Side-chain replacements in a nanobody against a bacterial plasmid stabilization protein

Target, a bacterial plasmid stabilization protein: MKAVVFQEDAETEMLEAAAYYEAQQDDLGRRFLAAVQDAINRILLNPSLYPVVEFDVQRCLTKIFPFGVLFRNRPDKIEVIAVMHLHRDPNYWQERRG

Starting binder, a nanobody (VHH): QVQLVESGGGLVQPGGSLRLSCAASGFIFKILGMNWVRQPPGKGLEWVSAISELGDETYYADSVEGRFTIIRDNDKKMVYLQMTSLKTEDTAVYYCARVRILVLPPDADPIKPEGQGTQVTVSS

This is the structural model for those sequences.
Amino acid sequence: MKAVVFQEDAETEMLEAAAYYEAQQDDLGRRFLAAVQDAINRILLNPSLYPVVEFDVQRCLTKIFPFGVLFRNRPDKIEVIAVMHLHRDPNYWQERRG
Amino acid sequence: QVQLVESGGGLVQPGGSLRLSCAASGFIFKILGMNWVRQPPGKGLEWVSAISELGDETYYADSVEGRFTIIRDNDKKMVYLQMTSLKTEDTAVYYCARVRILVLPPDADPIKPEGQGTQVTVSS
């Protein structure tokens, strides 16, 4: 099983989104994090299923919540580059690819 | 500002007991799981235990299962690690950390300590 590593910006935006949802409704932030966990689990099961959006970066959509998990499938790990709200400019994460 | 403050460490003899505490502030504690990790002398981080956000699921590394108990108190924003039957190999700096995403099997390498830690020394 590959390790999963979050870039700092991806972790920060995920946790900020969870806090935002929890402020809107009790338990909604927890449910958001569960949806991200579900997406990560689906990526780990078969990362090749998910479309490439640019170069070596793929995207797996969360269920229910309007987010995409942007990741790179490295030989030894899944690197999460962004947990992106789908309404956001799709290019803001490009500098994170390294 | 996120703060995790570990305390309760000390010097104990093999077979002894300690209870570590982790005080959390600056984030919504009740929606996140929590980890304990440790750094033995001269080694990297080693995952020890995790507890779900509701406290209804707990997980332990094989090396500590049956000896350590993780507990949380969401009202006080505290995580505890009750350690019993301590061994010299339990000597380490112990840190609590937020669970971002649980990956099985758990691995300490992606976990980033956010506090100063608390030293546990088990020596005769």

The site on the target combines a helical face with a strand near the N-terminus. The helices carry nonpolar residues, including Met14, Leu15, Leu33, Val36 and Ile40, alongside the charged Glu11, Glu22, Asp26 and Arg30. The strand includes Ala3, Val4, Val5 and Phe6. Numbering is sequential along each chain and follows no antibody scheme.

None of these binders has been made or tested, and all structures and outcomes are computed. Each trial alters the baseline, the best design so far, and is compared with it.

Trial 1. What does Ile28Pro/Leu104Pro do to the starting binder? Result: predicted binding is far weaker. Ile28 rests against target Ala19 and Glu22, while Leu104 only grazes target Met1. The variant cannot be placed reliably on the target. Proline restricts the backbone and may distort either loop, but the two effects cannot be separated.

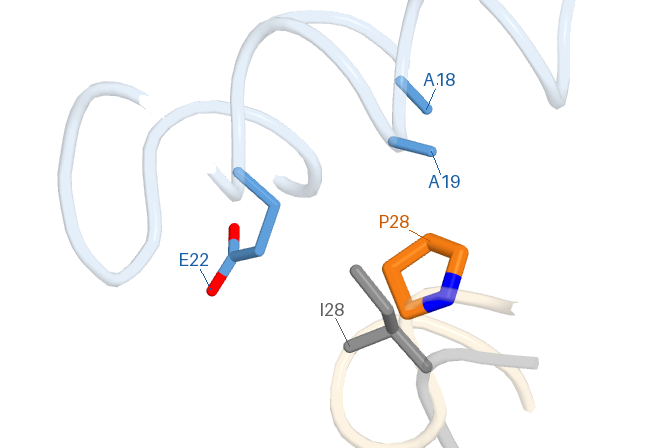
Ile28Pro, with the old side chain in gray, the new one in orange, and target Ala18, Ala19 and Glu22 in blue. Throughout, dashed lines are the polar contacts of just the one model drawn; the text counts only contacts that most of the models share.

Trial 2. How does Ile101Tyr fare? Result: it is computed to be unfavorable. Ile101 nestles among target Phe6, Met14, Val36, Gln37 and Ile40, a mostly nonpolar pocket. Tyrosine gives no dependable bound model, perhaps because its ring is too large.

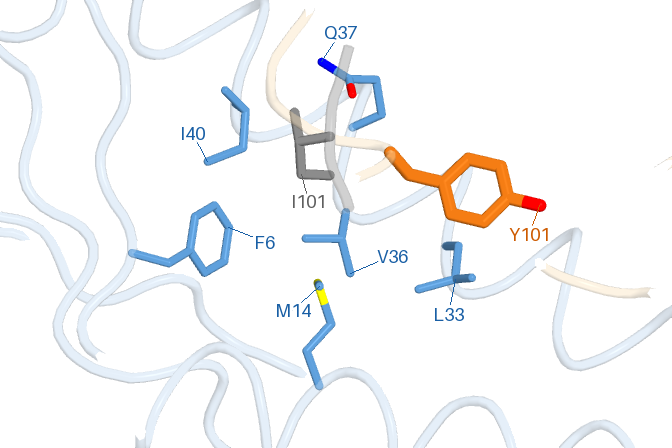
Ile101Tyr among target Phe6, Met14, Val36, Gln37 and Ile40.

Trial 3. What follows from Leu104Phe/Pro105Leu? Result: the modelled interaction gets weaker. Leu104 merely brushes target Met1, and Pro105 has no lasting contact. The variant's placement is uncertain, so contacts offer no explanation, though the proline may help shape the loop.

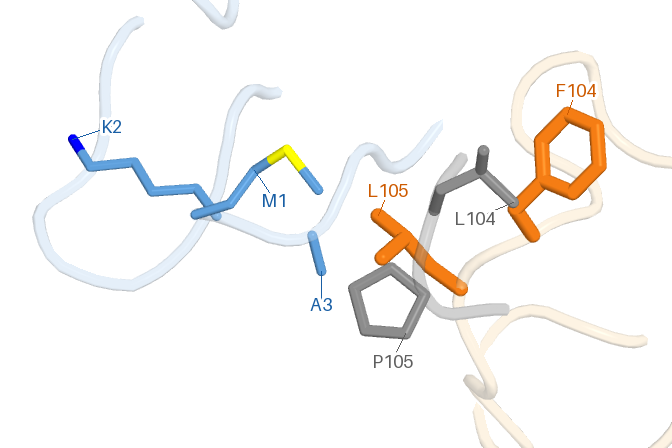
Leu104Phe/Pro105Leu with target Met1, Lys2 and Ala3.

Trial 4. What is the effect of Ile101Phe? Result: predicted affinity is lower. Where isoleucine sits against target Phe6, Val36 and Ile40, phenylalanine yields no trustworthy arrangement. Both aromatic replacements lose, which points to ring size or shape more than to tyrosine's hydroxyl.

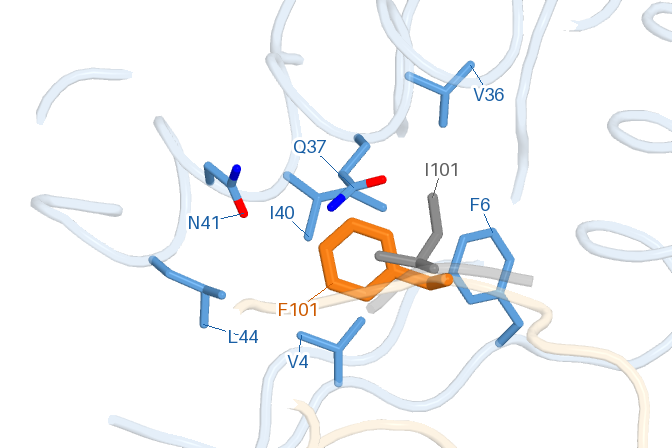
Ile101Phe with target Phe6, Val36, Gln37 and Ile40.

Trial 5. What happens with Val103Asn? Result: it is predicted to impair binding. Val103 makes a nonpolar contact with target Val4. With the polar amide in its place, this binder has no well-defined position, so the new contacts are unknown.

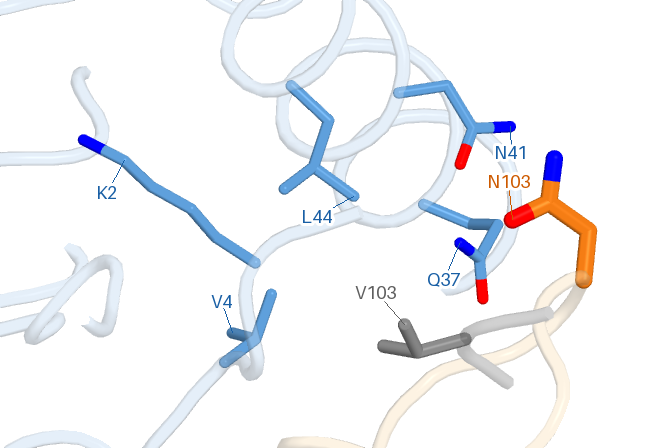
Val103Asn laid onto the earlier design's pose, with target Lys2, Val4 and Leu44.

Trial 6. How does Leu102Phe/Pro110Tyr compare? Result: predicted binding is stronger, and both replacements enter the baseline. Position 102 keeps its backbone hydrogen bond to target Gln37. Pro110 hardly reaches target Val4, whereas Tyr110 lies against target Val5; binder Ile31 meanwhile loses target Gly29. The added strand contact may explain the gain, but neither replacement is tried alone.

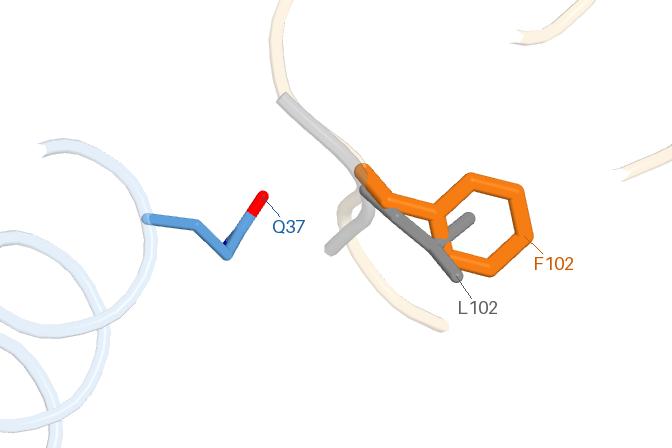
Leu102Phe beside target Gln37.

Trial 7. What does Tyr110His do? Result: predicted affinity is essentially unchanged, and tyrosine stays. Histidine also leans on target Val5, and binder Leu32 gains contact with target Leu15. Either ring seems able to cover this part of the strand.

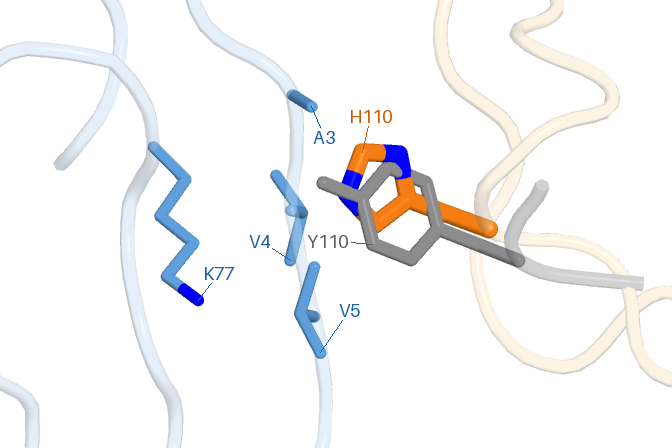
Tyr110His with target Ala3, Val4, Val5 and Lys77.

Trial 8. What comes of Leu32Val? Result: the replacement is computed to be unfavorable. Both side chains only skim target Leu15 and Leu33 here. Elsewhere, binder Ile31 regains target Gly29 and binder Ile101 loses target Met14, shifts that do not clearly explain the outcome.

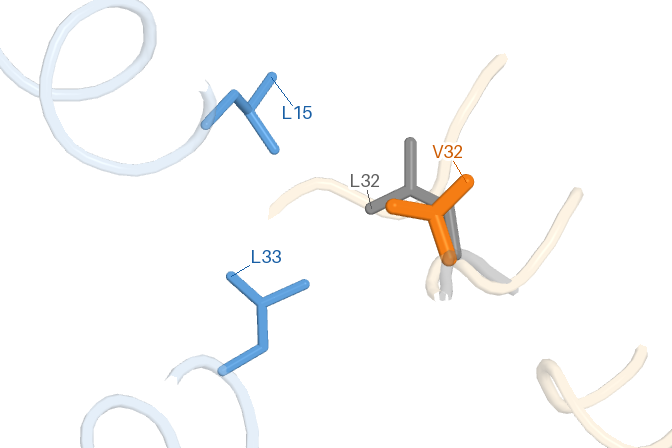
Leu32Val near target Leu15 and Leu33.

Trial 9. How does Ile31Trp/Val103Ile fare? Result: the modelled interaction gets much weaker. Ile31 fits among target Ala18, Glu22, Arg30 and Leu33, and Val103 meets target Val4. No reliable complex emerges for the variant. Tryptophan plausibly crowds the helices, although Ile103 may share the blame.

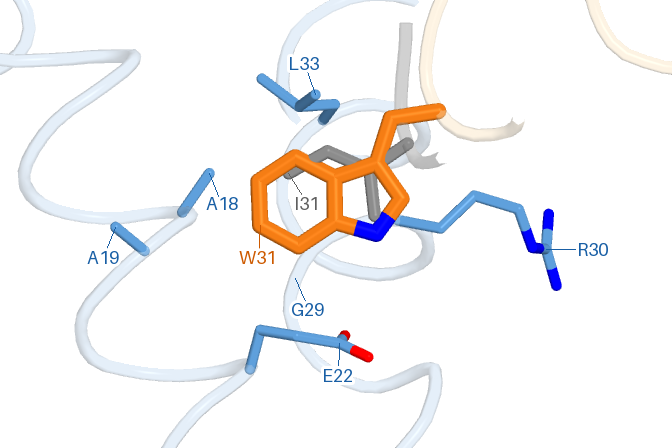
Ile31Trp among target Ala18, Glu22, Arg30 and Leu33.

Trial 10. What does Val103Asn do on the present baseline? Result: it is predicted to improve binding and is carried forward. Asn103 retains contact with target Val4, adds target Ala3 and hydrogen-bonds to the Val4 backbone, while binder Ile101 loses target Met14. An amide suits a strand's exposed backbone groups. The same replacement loses in trial 5, so Phe102, Tyr110 or both may position the loop to use it.

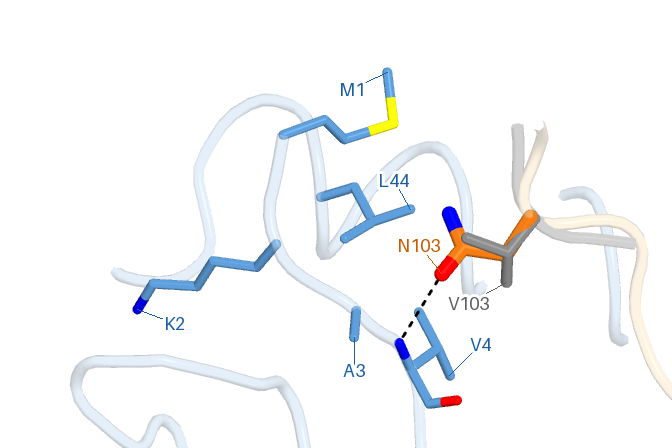
Val103Asn with target Lys2, Ala3 and Val4.

Trial 11. What is the effect of Phe102Ser? Result: predicted binding is weaker. The backbone hydrogen bond to target Gln37 disappears, and serine only grazes target Val4 and Gln37. Binder Asn103 also loses its packing against Val4. Leucine and phenylalanine both support the bond, suggesting that a bulky nonpolar side chain steadies the backbone.

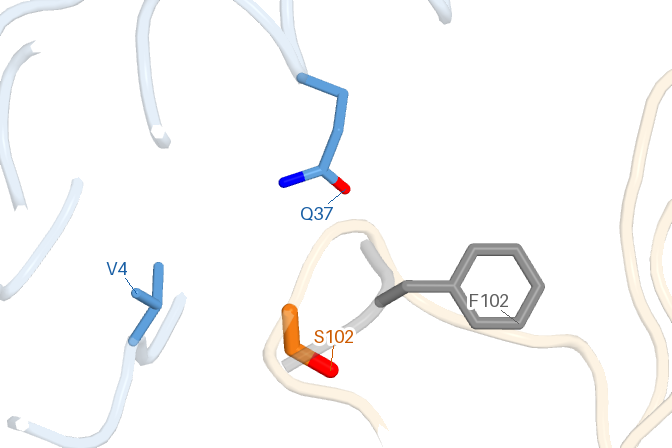
Phe102Ser with target Val4 and Gln37.

Trial 12. What follows from Glu53Asp/Tyr110Leu? Result: predicted affinity is far lower. The shorter Asp53 keeps the salt bridge to target Arg30 but no longer lies against that residue. Leu110 still meets target Val5, yet binder Asn103 loses its hydrogen bond and packing with target Val4. Either replacement could be responsible.

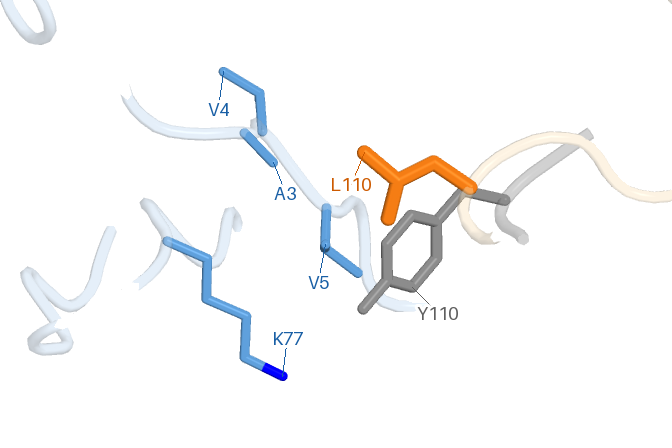
Tyr110Leu with target Ala3, Val4, Val5 and Lys77.

Trial 13. How does Leu54His compare? Result: the modelled interaction gets weaker. Both residues rest against target Arg30, so the contacts leave this unexplained. Leucine may better suit the nonpolar stem of arginine.

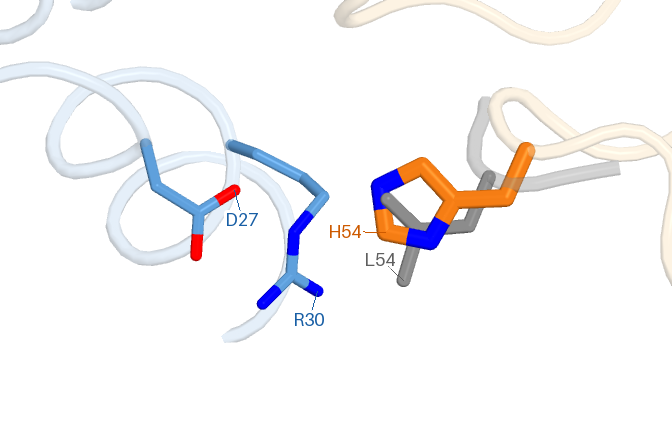
Leu54His beside target Asp27 and Arg30.

Trial 14. What happens with Ile31Val/Tyr110Leu? Result: the pair is computed to be highly unfavorable. Ile31 contacts target Ala18, Glu22, Gly29, Arg30 and Leu33, and Tyr110 covers target Val5, but the variant cannot be positioned with confidence. Valine may underfill the helical site. However, Tyr110Leu also features in the large loss of trial 12, so the cause remains open.

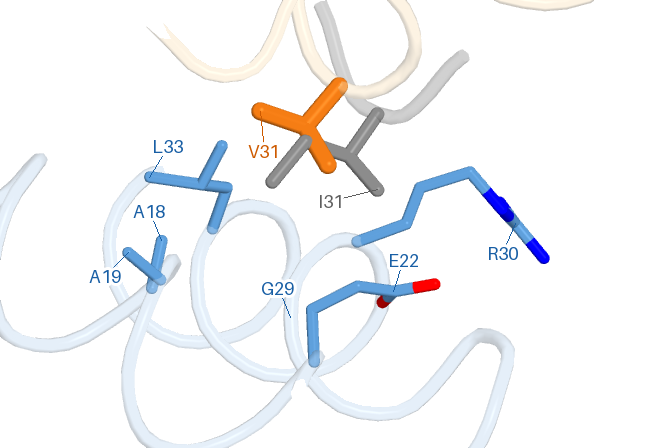
Ile31Val among target Ala18, Glu22, Gly29, Arg30 and Leu33.

Trial 15. What does Ile28Asn do? Result: it is predicted to impair binding severely. Isoleucine lies across target Ala19 and Glu22, whereas asparagine scarcely reaches Glu22. A polar amide probably matches poorly with alanine's methyl group and glutamate's carbon chain.

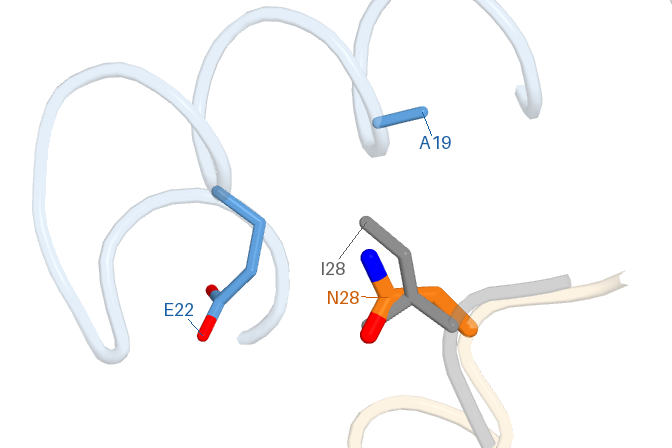
Ile28Asn with target Ala19 and Glu22.

Trial 16. What comes of Lys30Asn? Result: predicted binding is much weaker. Lys30 forms salt bridges with target Glu22 and Asp26, while the short, neutral asparagine holds no persistent contact. Binder Asn103 also loses its hydrogen bond to target Val4. The acidic patch appears to need a positive charge with enough reach.

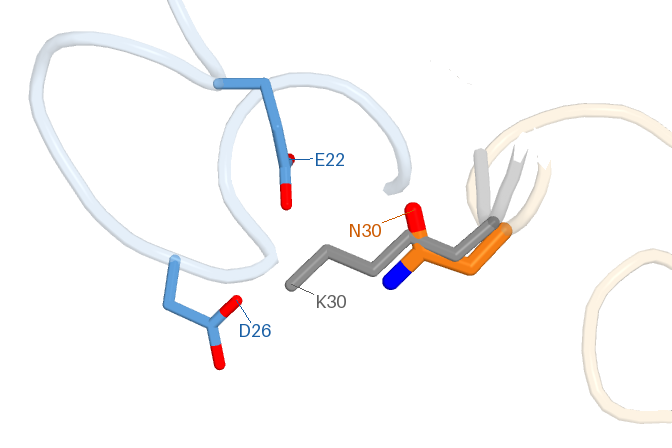
Lys30Asn with target Glu22 and Asp26.

Trial 17. How does Arg100Leu fare? Result: predicted affinity is higher, and Leu100 joins the baseline. Arginine touches target Glu11 and forms a salt bridge with it. Leucine gives up the bridge but sits against target Glu11, Met14 and Leu15. Covering this nonpolar surface apparently outweighs both the charge pair and binder Asn103's hydrogen bond to target Val4, which is also lost.

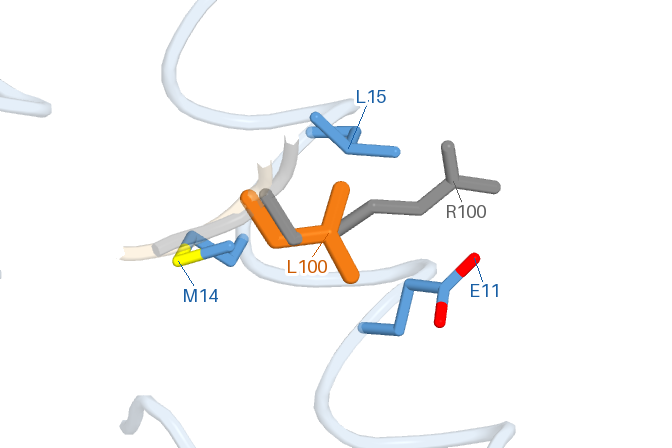
Arg100Leu with target Glu11, Met14 and Leu15.

Trial 18. What is the effect of Asn103Tyr? Result: the modelled interaction gets far weaker. In this baseline, Asn103 hydrogen-bonds to the backbone of target Lys2 and rests against target Val4. Tyrosine keeps only a glancing contact with Val4, probably because its long ring cannot place a polar group where the amide sits.

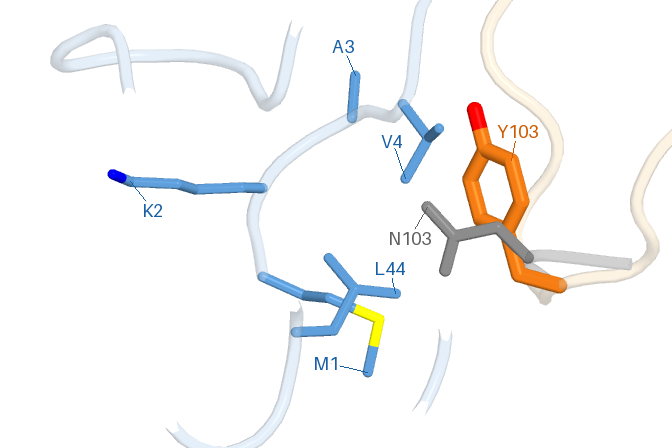
Asn103Tyr with target Lys2, Ala3 and Val4.

The best design comes from trial 17 and carries Arg100Leu/Leu102Phe/Val103Asn/Pro110Tyr. Its predicted binding is far stronger than that of the starting binder, and its interface is modelled with confidence.

Final binder: QVQLVESGGGLVQPGGSLRLSCAASGFIFKILGMNWVRQPPGKGLEWVSAISELGDETYYADSVEGRFTIIRDNDKKMVYLQMTSLKTEDTAVYYCARVLIFNLPPDADYIKPEGQGTQVTVSS

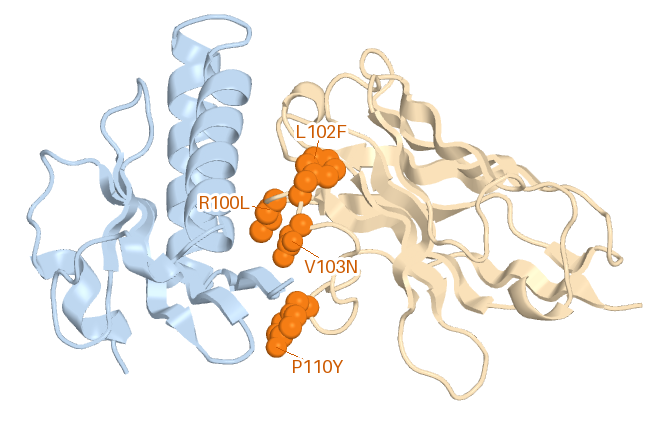
The whole final complex, with the target in pale blue, the binder in pale orange and the side chains that differ from the start as orange spheres.

On the target's helices, the predictions favor branched nonpolar side chains. Binder Ile28 covers target Ala19, Ile31 fits by target Ala18 and Leu33, Leu100 covers target Met14 and Leu15, and Ile101 fills the pocket around target Phe6, Val36 and Ile40. Leucine is also preferred to the alternatives tried at binder positions 32 and 54. Long charged side chains complete this face, with binder Lys30 reaching target Glu22 and Asp26, and binder Glu53 pairing with target Arg30.

Toward the strand, the predictions favor a combination in the binder: a bulky nonpolar residue at 102, a ring such as tyrosine or histidine at 110 against target Val5, and, with Phe102 and Tyr110 present, asparagine at 103 to hydrogen-bond with the target backbone.

They disfavor aromatic rings at binder position 101, tyrosine at 103, serine at 102 and asparagine at 28 or 30. New loop prolines, resizing Ile31, shortening Glu53 and leucine at 110 also look risky, though that evidence comes only from paired replacements.